The starting design was a 113-residue nanobody directed at a DUF952 domain-containing protein. All structures and outcomes described here were predicted by computation, and none was measured in an experiment.

Target sequence: MSESRRVPERAGGAPAERIYHLTTPGEWAAATAEGAYRFSTRDRTLEEVGFVHCGHREQVLEVAERLYADSAELVLLVIDPGRLGSRVREENLEGGTELYPHVYGPLDLAAVTEAIPIRRESSGPFRLPADL

Starting nanobody: QVQLQESGGGLVQPGGSLRLSCAASGTDSPLLAMGWYRQAPGKERELVASIFYGDLTYYAESVEGRFTISRDNVKNTLYLQMNSLKPEDTAMYYCRDYRYDSWGQGTQVTVSS

Here is the predicted structure of the unmutated complex.
């Protein structure tokens, strides 16, 4: 995969700022049973992609509506990057202009501070918790 | 943080056309990821079409081939061109900005003989 844009990892600031990942109930159940999350984008594993594709808070709805338009149930993982054992890089590897946090390694379940069920009617809007 | 205002709704005969507009204000950023939704009386709001970065689009099966989503980042406006309208397209239409998670107030489309 050729890299379209790369910037350094996020400098200083608020280390408690969360990053987010959308997954399916099946993927999350498998990760809970194994003790680590080893998936990435929809239907792709960490091994296949090389990183877990995450997002900032303001990117979550766009990802849900873009990648999961035909899904009614998702799980939103809230991740404390300070608890990750793997590097997080702000990158655009998809040809757009947005930078996304990519986690280069499995998500340790201790770093996942919340796993929020996100449901909608079949064709309705995804809605995020107001306090996210 | 962004304010959205829909316009262009109205009463139209089956087979007719309308063009909806959604004007955005309160942000310096271009419109990157947006959607149109609709809600008929007594029903849940449903996705009609989305547009993302790179002009990637998605359409609900019920409108594909009849509706076209587009945007004009000079005017900071999202559009929905609706052709071959049917009575089942009657609804309040809303635009949504995915980044700011903001909705407009809606514009009514009524398709009736």
């Amino acid at each position: 995969m050729s890299e379209s844009r790369r910037v350094p990892e996020r400098a200083g600031g608020a280390p408690a700022e969360r990053i987010y990942h959308l997954t399916t109930p099946g993927e999350w159940a498998a990760a809970t049973a194994e003790g680590a999350y080893r998936f990435s984008t929809r239907d792709r594993t960490l091994e296949e992609v090389g990183f877990v594709h995450c997002g900032h808070r303001e990117q979550v709805l766009e990802v849900a509506e873009r990648l999961y338009a035909d899904s009614a149930e998702l799980v939103l993982l809230v991740i404390d990057p300070g608890r990750l054992g793997s590097r997080v890089r702000e990158e655009n590897l998809e040809g757009g202009t947005e930078l996304y946090p990519h986690v280069y390694g499995p998500l340790d379940l201790a770093a996942v501070t919340e796993a929020i069920p996100i449901r909608r009617e079949s064709s309705g809007p995804f809605r995020l918790p107001a306090d996210l | 943080q962004v304010q959205l205002q829909e316009s262009g709704g109205g009463l139209v005969q089956p087979g007719g056309s309308l063009r909806l507009s959604c004007a955005a204000s309160g942000t310096d950023s271009p419109l990157l990821a947006m959607g149109w939704y609709r809600q008929a009386p007594g029903k849940e709001r449903e996705l009609v079409a989305s547009i993302f970065y790179g002009d990637l689009t998605y359409y609900a099966e019920s409108v594909e081939g009849r509706f076209t989503i587009s945007r004009d980042n000079v005017k900071n406006t999202l559009y929905l061109q609706m052709n071959s309208l049917k009575p089942e397209d009657t609804a309040m239409y809303y635009c949504r900005d995915y980044r700011y998670d903001s909705w407009g107030q809606g514009t009514q489309v009524t398709v009736s003989s």

Numbering runs sequentially along each chain, not by an antibody scheme. The nanobody sat over a largely acidic helical patch formed by target E58, L61, E62, E65 and R66. Its CDR3 covered the stretch from E58 to E65, CDR2 gathered around R66, and CDR1 touched E62 and the target loop residue E98. The framework lay along target E121 to R127, where binder L47 and target S123 shared a backbone hydrogen bond.

Each candidate was built from and compared with the reference, meaning the best design so far, initially the starting one.

## Candidate 1: R96F

Binder R96 in CDR3 rested against target L61, formed a salt bridge with E65 and hydrogen-bonded to the backbone of F126. With phenylalanine in its place, the candidate ranked far lower. No reliable pose emerged, plausibly because the ring could supply neither the charge nor the hydrogen bond.

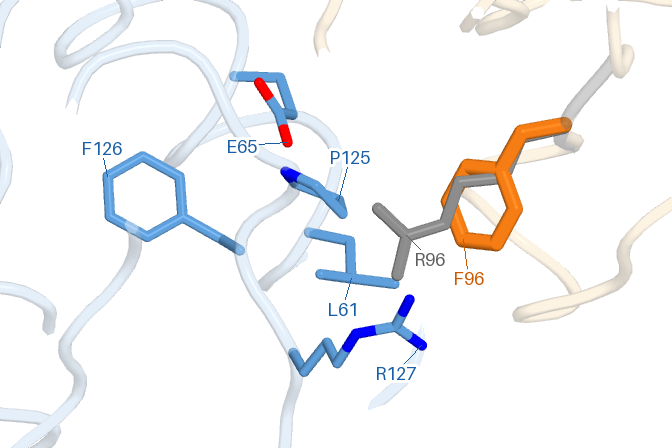
R96F laid onto the reference pose near target L61, E65 and F126, with the old side chain gray, the new one orange and target residues blue. Only one of the repeated predictions is pictured each time, with dashes for its possible hydrogen bonds; the text goes by what most predictions agree on, which may be fewer bonds.

## Candidate 2: R96T and Y98D

Threonine replaced binder R96, the partner of target E65, while aspartate replaced binder Y98, which lay across target L61, E62 and E65. The predicted effect was strongly negative, and the nanobody could not be placed with confidence. Shorter side chains and more negative charge probably suited the glutamate patch poorly, though the changes were not separated.

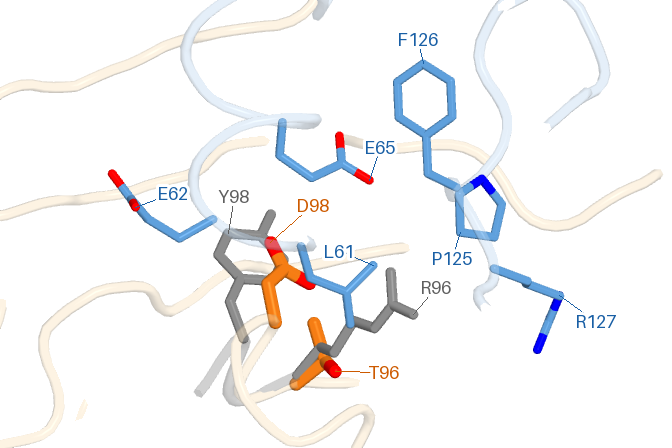
R96T and Y98D overlaid on the reference pose beside target L61, E62, E65 and F126.

## Candidate 3: A33I and R99T

Binder A33 in CDR1 touched target E62, and binder R99 in CDR3 formed salt bridges with target E58 and E98. Changed to isoleucine and threonine respectively, they gave a candidate that ranked far lower and had no dependable pose. Crowding at position 33, lost charge pairing at 99, or both could have been responsible.

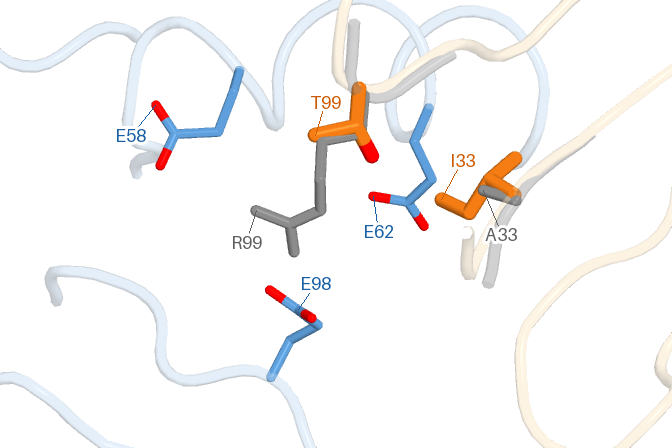
A33I and R99T superimposed on the reference pose with target E58, E62 and E98.

## Candidate 4: Y98F

This change removed only the hydroxyl from binder Y98, which leaned on target L61, E62 and E65. Its predicted effect was large and negative, leaving the binding position uncertain. The contacts did not explain this, since the hydroxyl had no identified hydrogen bond to the target.

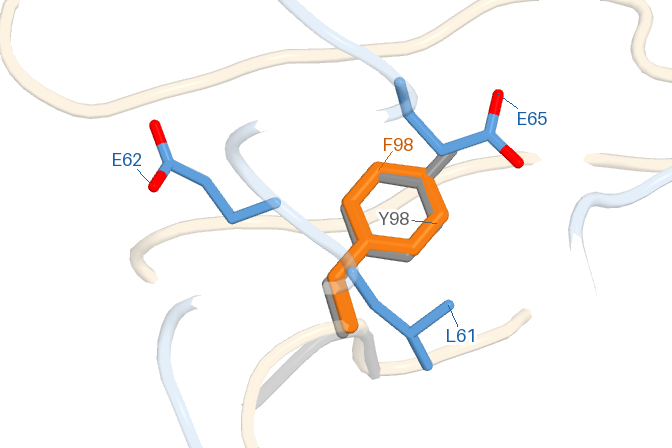
Y98F laid onto the reference pose against target L61, E62 and E65.

## Candidate 5: F52K and Y53Q

In CDR2, binder F52 covered target E62, E65 and R66, while binder Y53 hydrogen-bonded to R66 and touched target G96. The candidate with lysine and glutamine at these positions ranked far lower. No convincing complex was predicted. Lysine may have been a poor substitute for the nonpolar surface of F52 despite the nearby glutamates, but its share of the loss was not isolated.

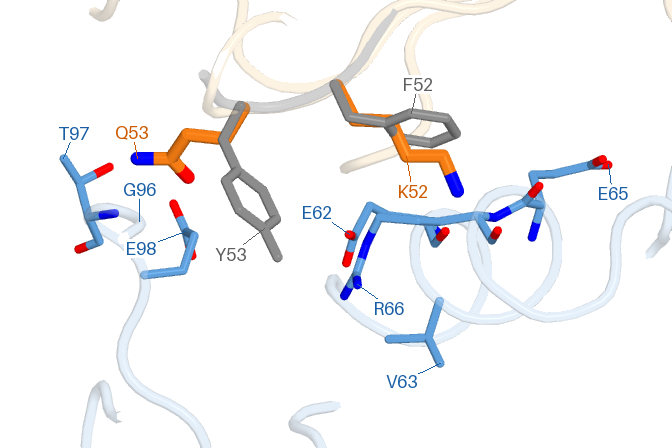
F52K and Y53Q overlaid on the reference pose near target E62, E65, R66 and G96.

## Candidate 6: A33I

Here the change from alanine to isoleucine at binder position 33, next to target E62, was made alone. The predicted effect was strongly negative, with no trustworthy pose. The site probably had room for little more than a methyl group. This change was therefore enough to account for a drop like that of candidate 3, leaving the effect of R99T unknown.

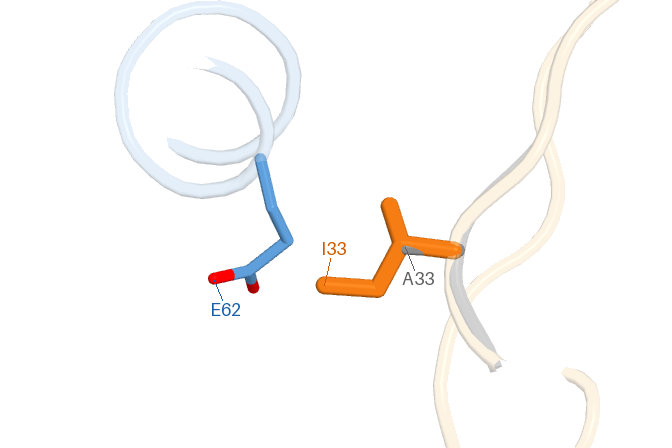
A33I superimposed on the reference pose beside target E62.

## Candidate 7: Y58I

Binder Y58 in CDR2, which touched only target A69, became isoleucine. The candidate ranked higher and became the reference, so Y58I was carried forward. The isoleucine kept the contact with A69 and also reached target R66. A compact, branched side chain may have fitted better between the alanine and the hydrocarbon stem of the arginine.

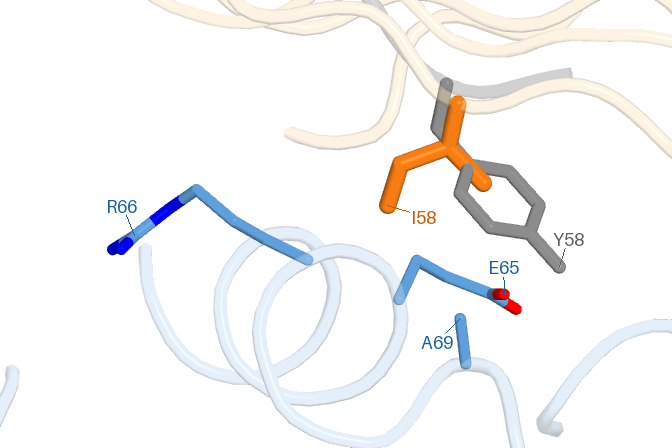
Y58I with target E65, R66 and A69.

## Candidate 8: F52L and Y53K

Leucine replaced binder F52 over target E62, E65 and R66, and lysine replaced binder Y53 beside target R66 and G96. The predicted effect was negative.

Binder L52 retained the neighbors of the phenylalanine. Binder K53 touched target E62, formed a salt bridge with E98 and made a backbone hydrogen bond to R66. Elsewhere, however, binder R96 lost its salt bridge with target E65, binder L32 left target E98, and binder I58 left target R66. These losses may have outweighed the new charge pair.

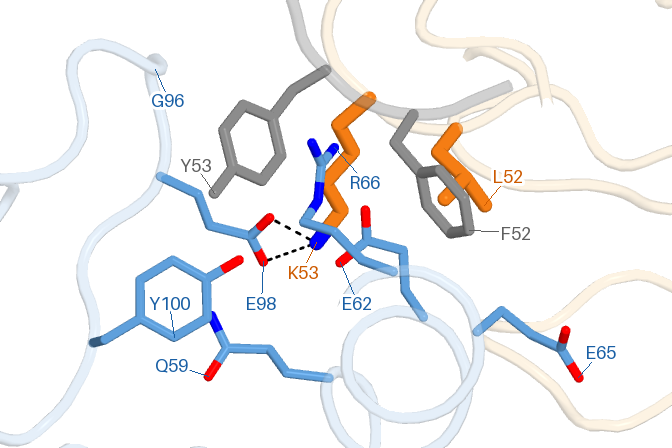
F52L and Y53K among target E62, E65, R66, G96 and E98.

## Candidate 9: Y98K

Lysine took the place of binder Y98, whose ring spanned target L61, E62 and E65. This candidate ranked far below the reference, and its placement was unresolved. A complementary charge apparently could not stand in for a broad ring lying against the helix.

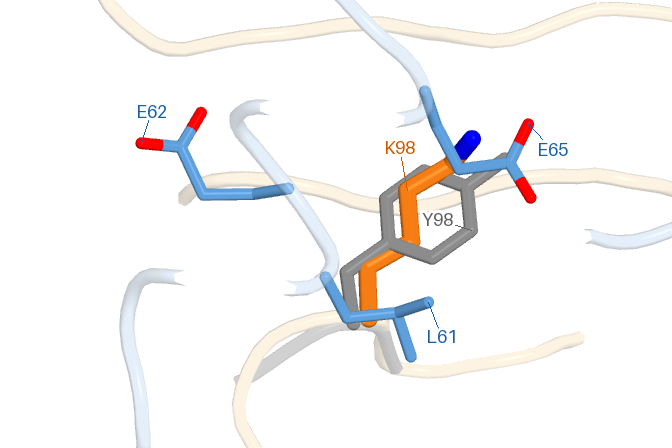
Y98K laid onto the reference pose near target L61, E62 and E65.

## Candidate 10: Y98R and D101N

Binder Y98, on target L61, E62 and E65, became arginine, and binder D101, also on L61, became asparagine. Together they had a large negative predicted effect and yielded no reliable pose. Making CDR3 more positive was evidently not enough for this acidic surface, perhaps because shape mattered more. Either change could have caused the loss.

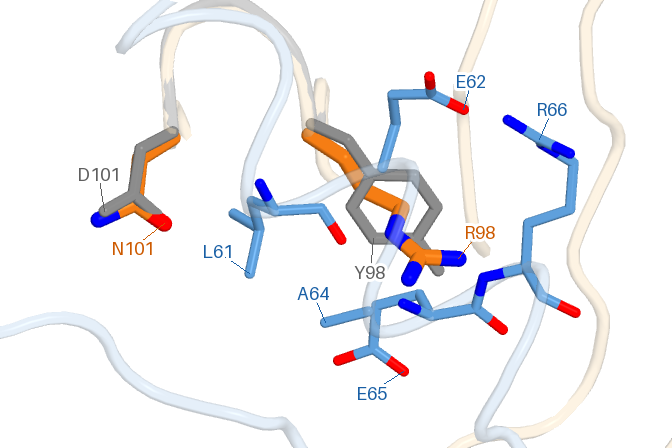
Y98R and D101N overlaid on the reference pose with target L61, E62 and E65.

## Candidate 11: A33K

The small binder A33, in contact with target E62, was exchanged for lysine. The result ranked far lower, with no well-defined binding position. Although lysine could in principle pair with glutamate, its failure alongside that of isoleucine suggested that space was the constraint.

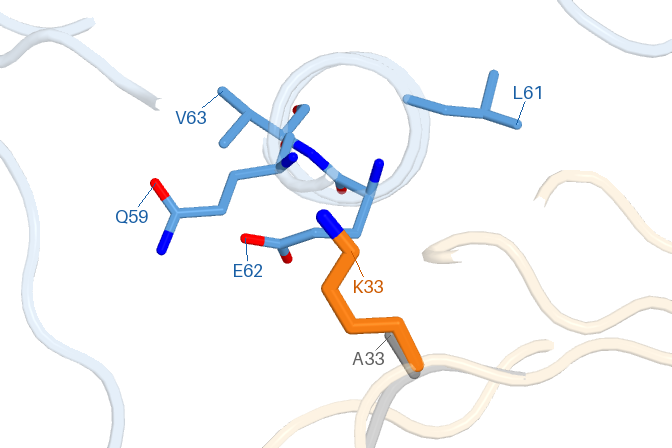
A33K superimposed on the reference pose near target Q59, L61, E62 and V63.

## Candidate 12: R96Q

Glutamine replaced binder R96, which linked target L61, E65 and the F126 backbone. The predicted effect was strongly negative and the pose uncertain. Glutamine can donate hydrogen bonds but is shorter and neutral, so the site probably depended on the reach and charge of arginine.

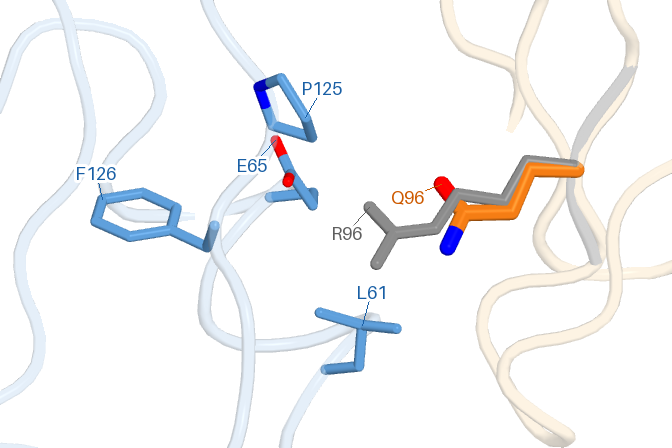
R96Q laid onto the reference pose beside target L61, E65, P125 and F126.

## Candidate 13: D101S

Binder D101 in CDR3, whose only target contact was L61, became serine. The candidate ranked far lower and could not be positioned reliably. That modest contact did not explain so large a loss. The aspartate may have helped to hold CDR3 in shape, but this remained conjecture.

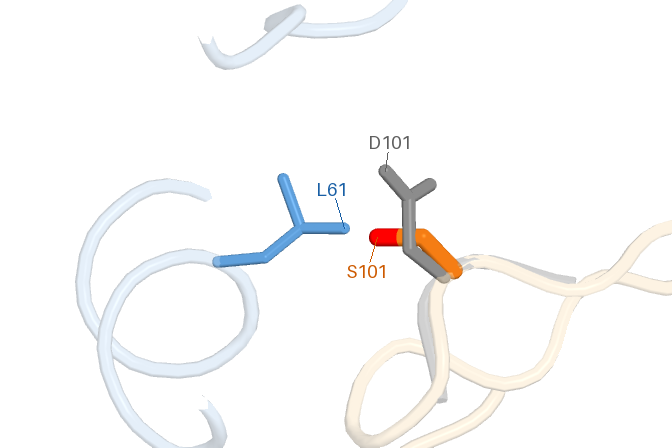
D101S overlaid on the reference pose next to target L61.

## Candidate 14: L32Y and Y53Q

Binder L32 in CDR1, which rested on target E98, became tyrosine. Binder Y53, which hydrogen-bonded to target R66 and touched G96, became glutamine. The predicted effect was positive, and both changes joined Y58I in the new reference.

Binder Y32 only grazed target T97. Binder Q53 hydrogen-bonded to T97 and to the backbone of target T97 and E98, while also lying against E98. Its amide, able to donate and accept hydrogen bonds, seemed well matched to this loop, although neither change was tested alone. Y53Q had also been part of candidate 5, which cast suspicion on F52K there without proving it responsible.

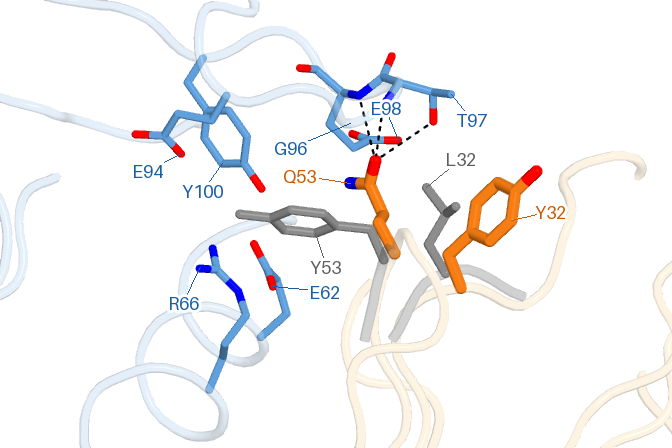
L32Y and Y53Q with target R66, G96, T97 and E98.

## Candidate 15: Y32Q and R96W

Glutamine replaced binder Y32, which brushed target T97, and tryptophan replaced binder R96 at target L61, E65 and F126. This pair ranked far lower and gave no dependable pose. Every other replacement of R96 had also fared badly, making loss of the arginine the likelier cause, though Y32Q may have contributed.

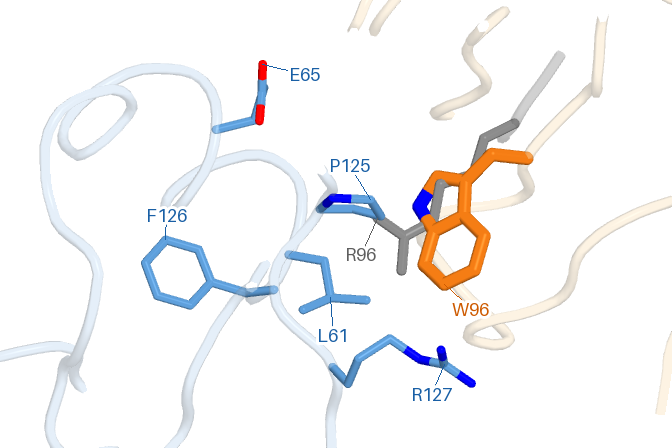
R96W near target L61, E65, P125, F126 and R127.

## Candidate 16: R99Y and D101L

In the current reference, binder R99 lay against target E58 and formed a salt bridge with E98, while binder D101 touched target L61. Substituting tyrosine and leucine had a strongly negative predicted effect. With the pose unresolved, the cause could have been the lost salt bridge, a disturbed CDR3 conformation, or both.

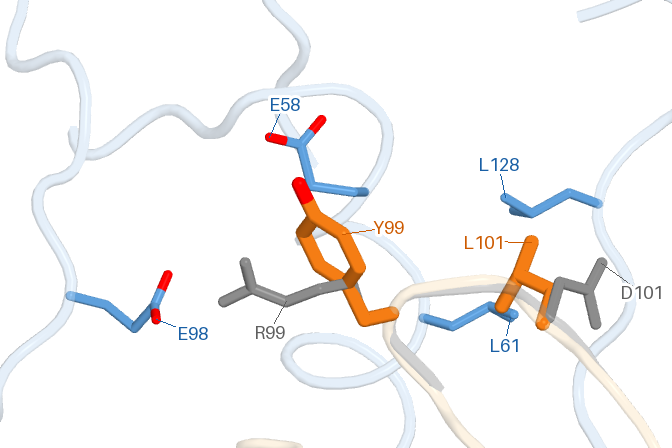
R99Y and D101L superimposed on the reference pose with target E58, L61 and E98.

## Candidate 17: L56V and Y98F

Binder L56 in CDR2, which touched target R66, was shortened to valine, and binder Y98, over target L61, E62 and E65, became phenylalanine. The candidate ranked about level with the reference, which was retained.

Binder V56 made no consistent target contact, while F98 kept the same partners as the tyrosine. The hydroxyl thus appeared dispensable here, although Y98F alone had been very damaging in the starting design. The intervening changes or L56V may have made it tolerable, but the contacts did not show how.

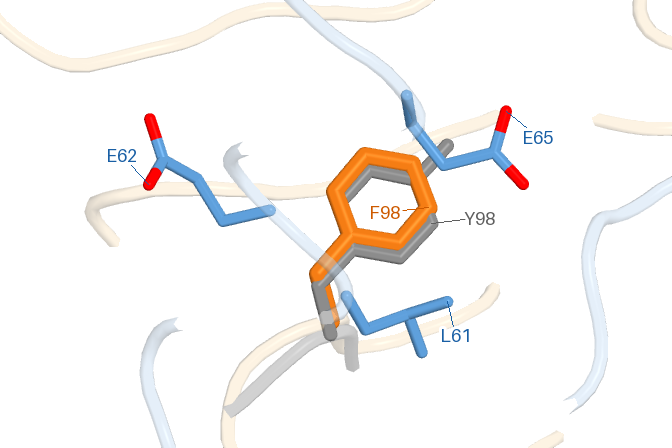
Y98F against target L61, E62 and E65.

## The final design

The best design was candidate 14, carrying L32Y, Y53Q and Y58I. It ranked far higher than the start, and its interface was predicted with confidence.

Final sequence: QVQLQESGGGLVQPGGSLRLSCAASGTDSPLYAMGWYRQAPGKERELVASIFQGDLTIYAESVEGRFTISRDNVKNTLYLQMNSLKPEDTAMYYCRDYRYDSWGQGTQVTVSS

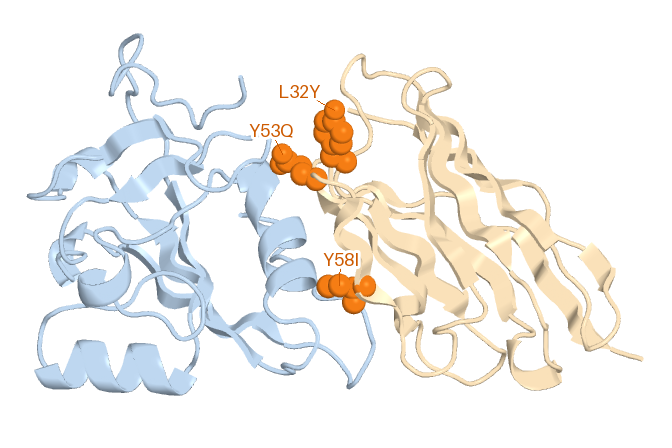
The whole final complex, with the target pale blue, the binder pale orange and the side chains changed by L32Y, Y53Q and Y58I as orange spheres.

## What this target wanted from a binder

At the target helix, the predictions favored arginine at binder position 96, joining target E65 to the F126 backbone, an aromatic ring at 98 and a small alanine at 33. Tyrosine was the safer ring at 98, since phenylalanine was tolerated in only one setting. They also favored keeping binder D101, along with F52 and R99, although the latter two were only changed in pairs. Framework contacts from binder Y37, E44, E46, L47 and W103 persisted but were never varied.

The predicted gains involved CDR2: isoleucine at binder position 58 against target R66 and A69, and glutamine at 53, introduced with tyrosine at 32, bonding to the target loop at T97 and E98. The predictions argued against enlarging binder A33, replacing R96 or D101, or trading the ring at 98 for a charged side chain. Although the site was acidic, every candidate that introduced a lysine or arginine ranked lower, suggesting that close fit and well-placed hydrogen bonds counted for more than extra positive charge.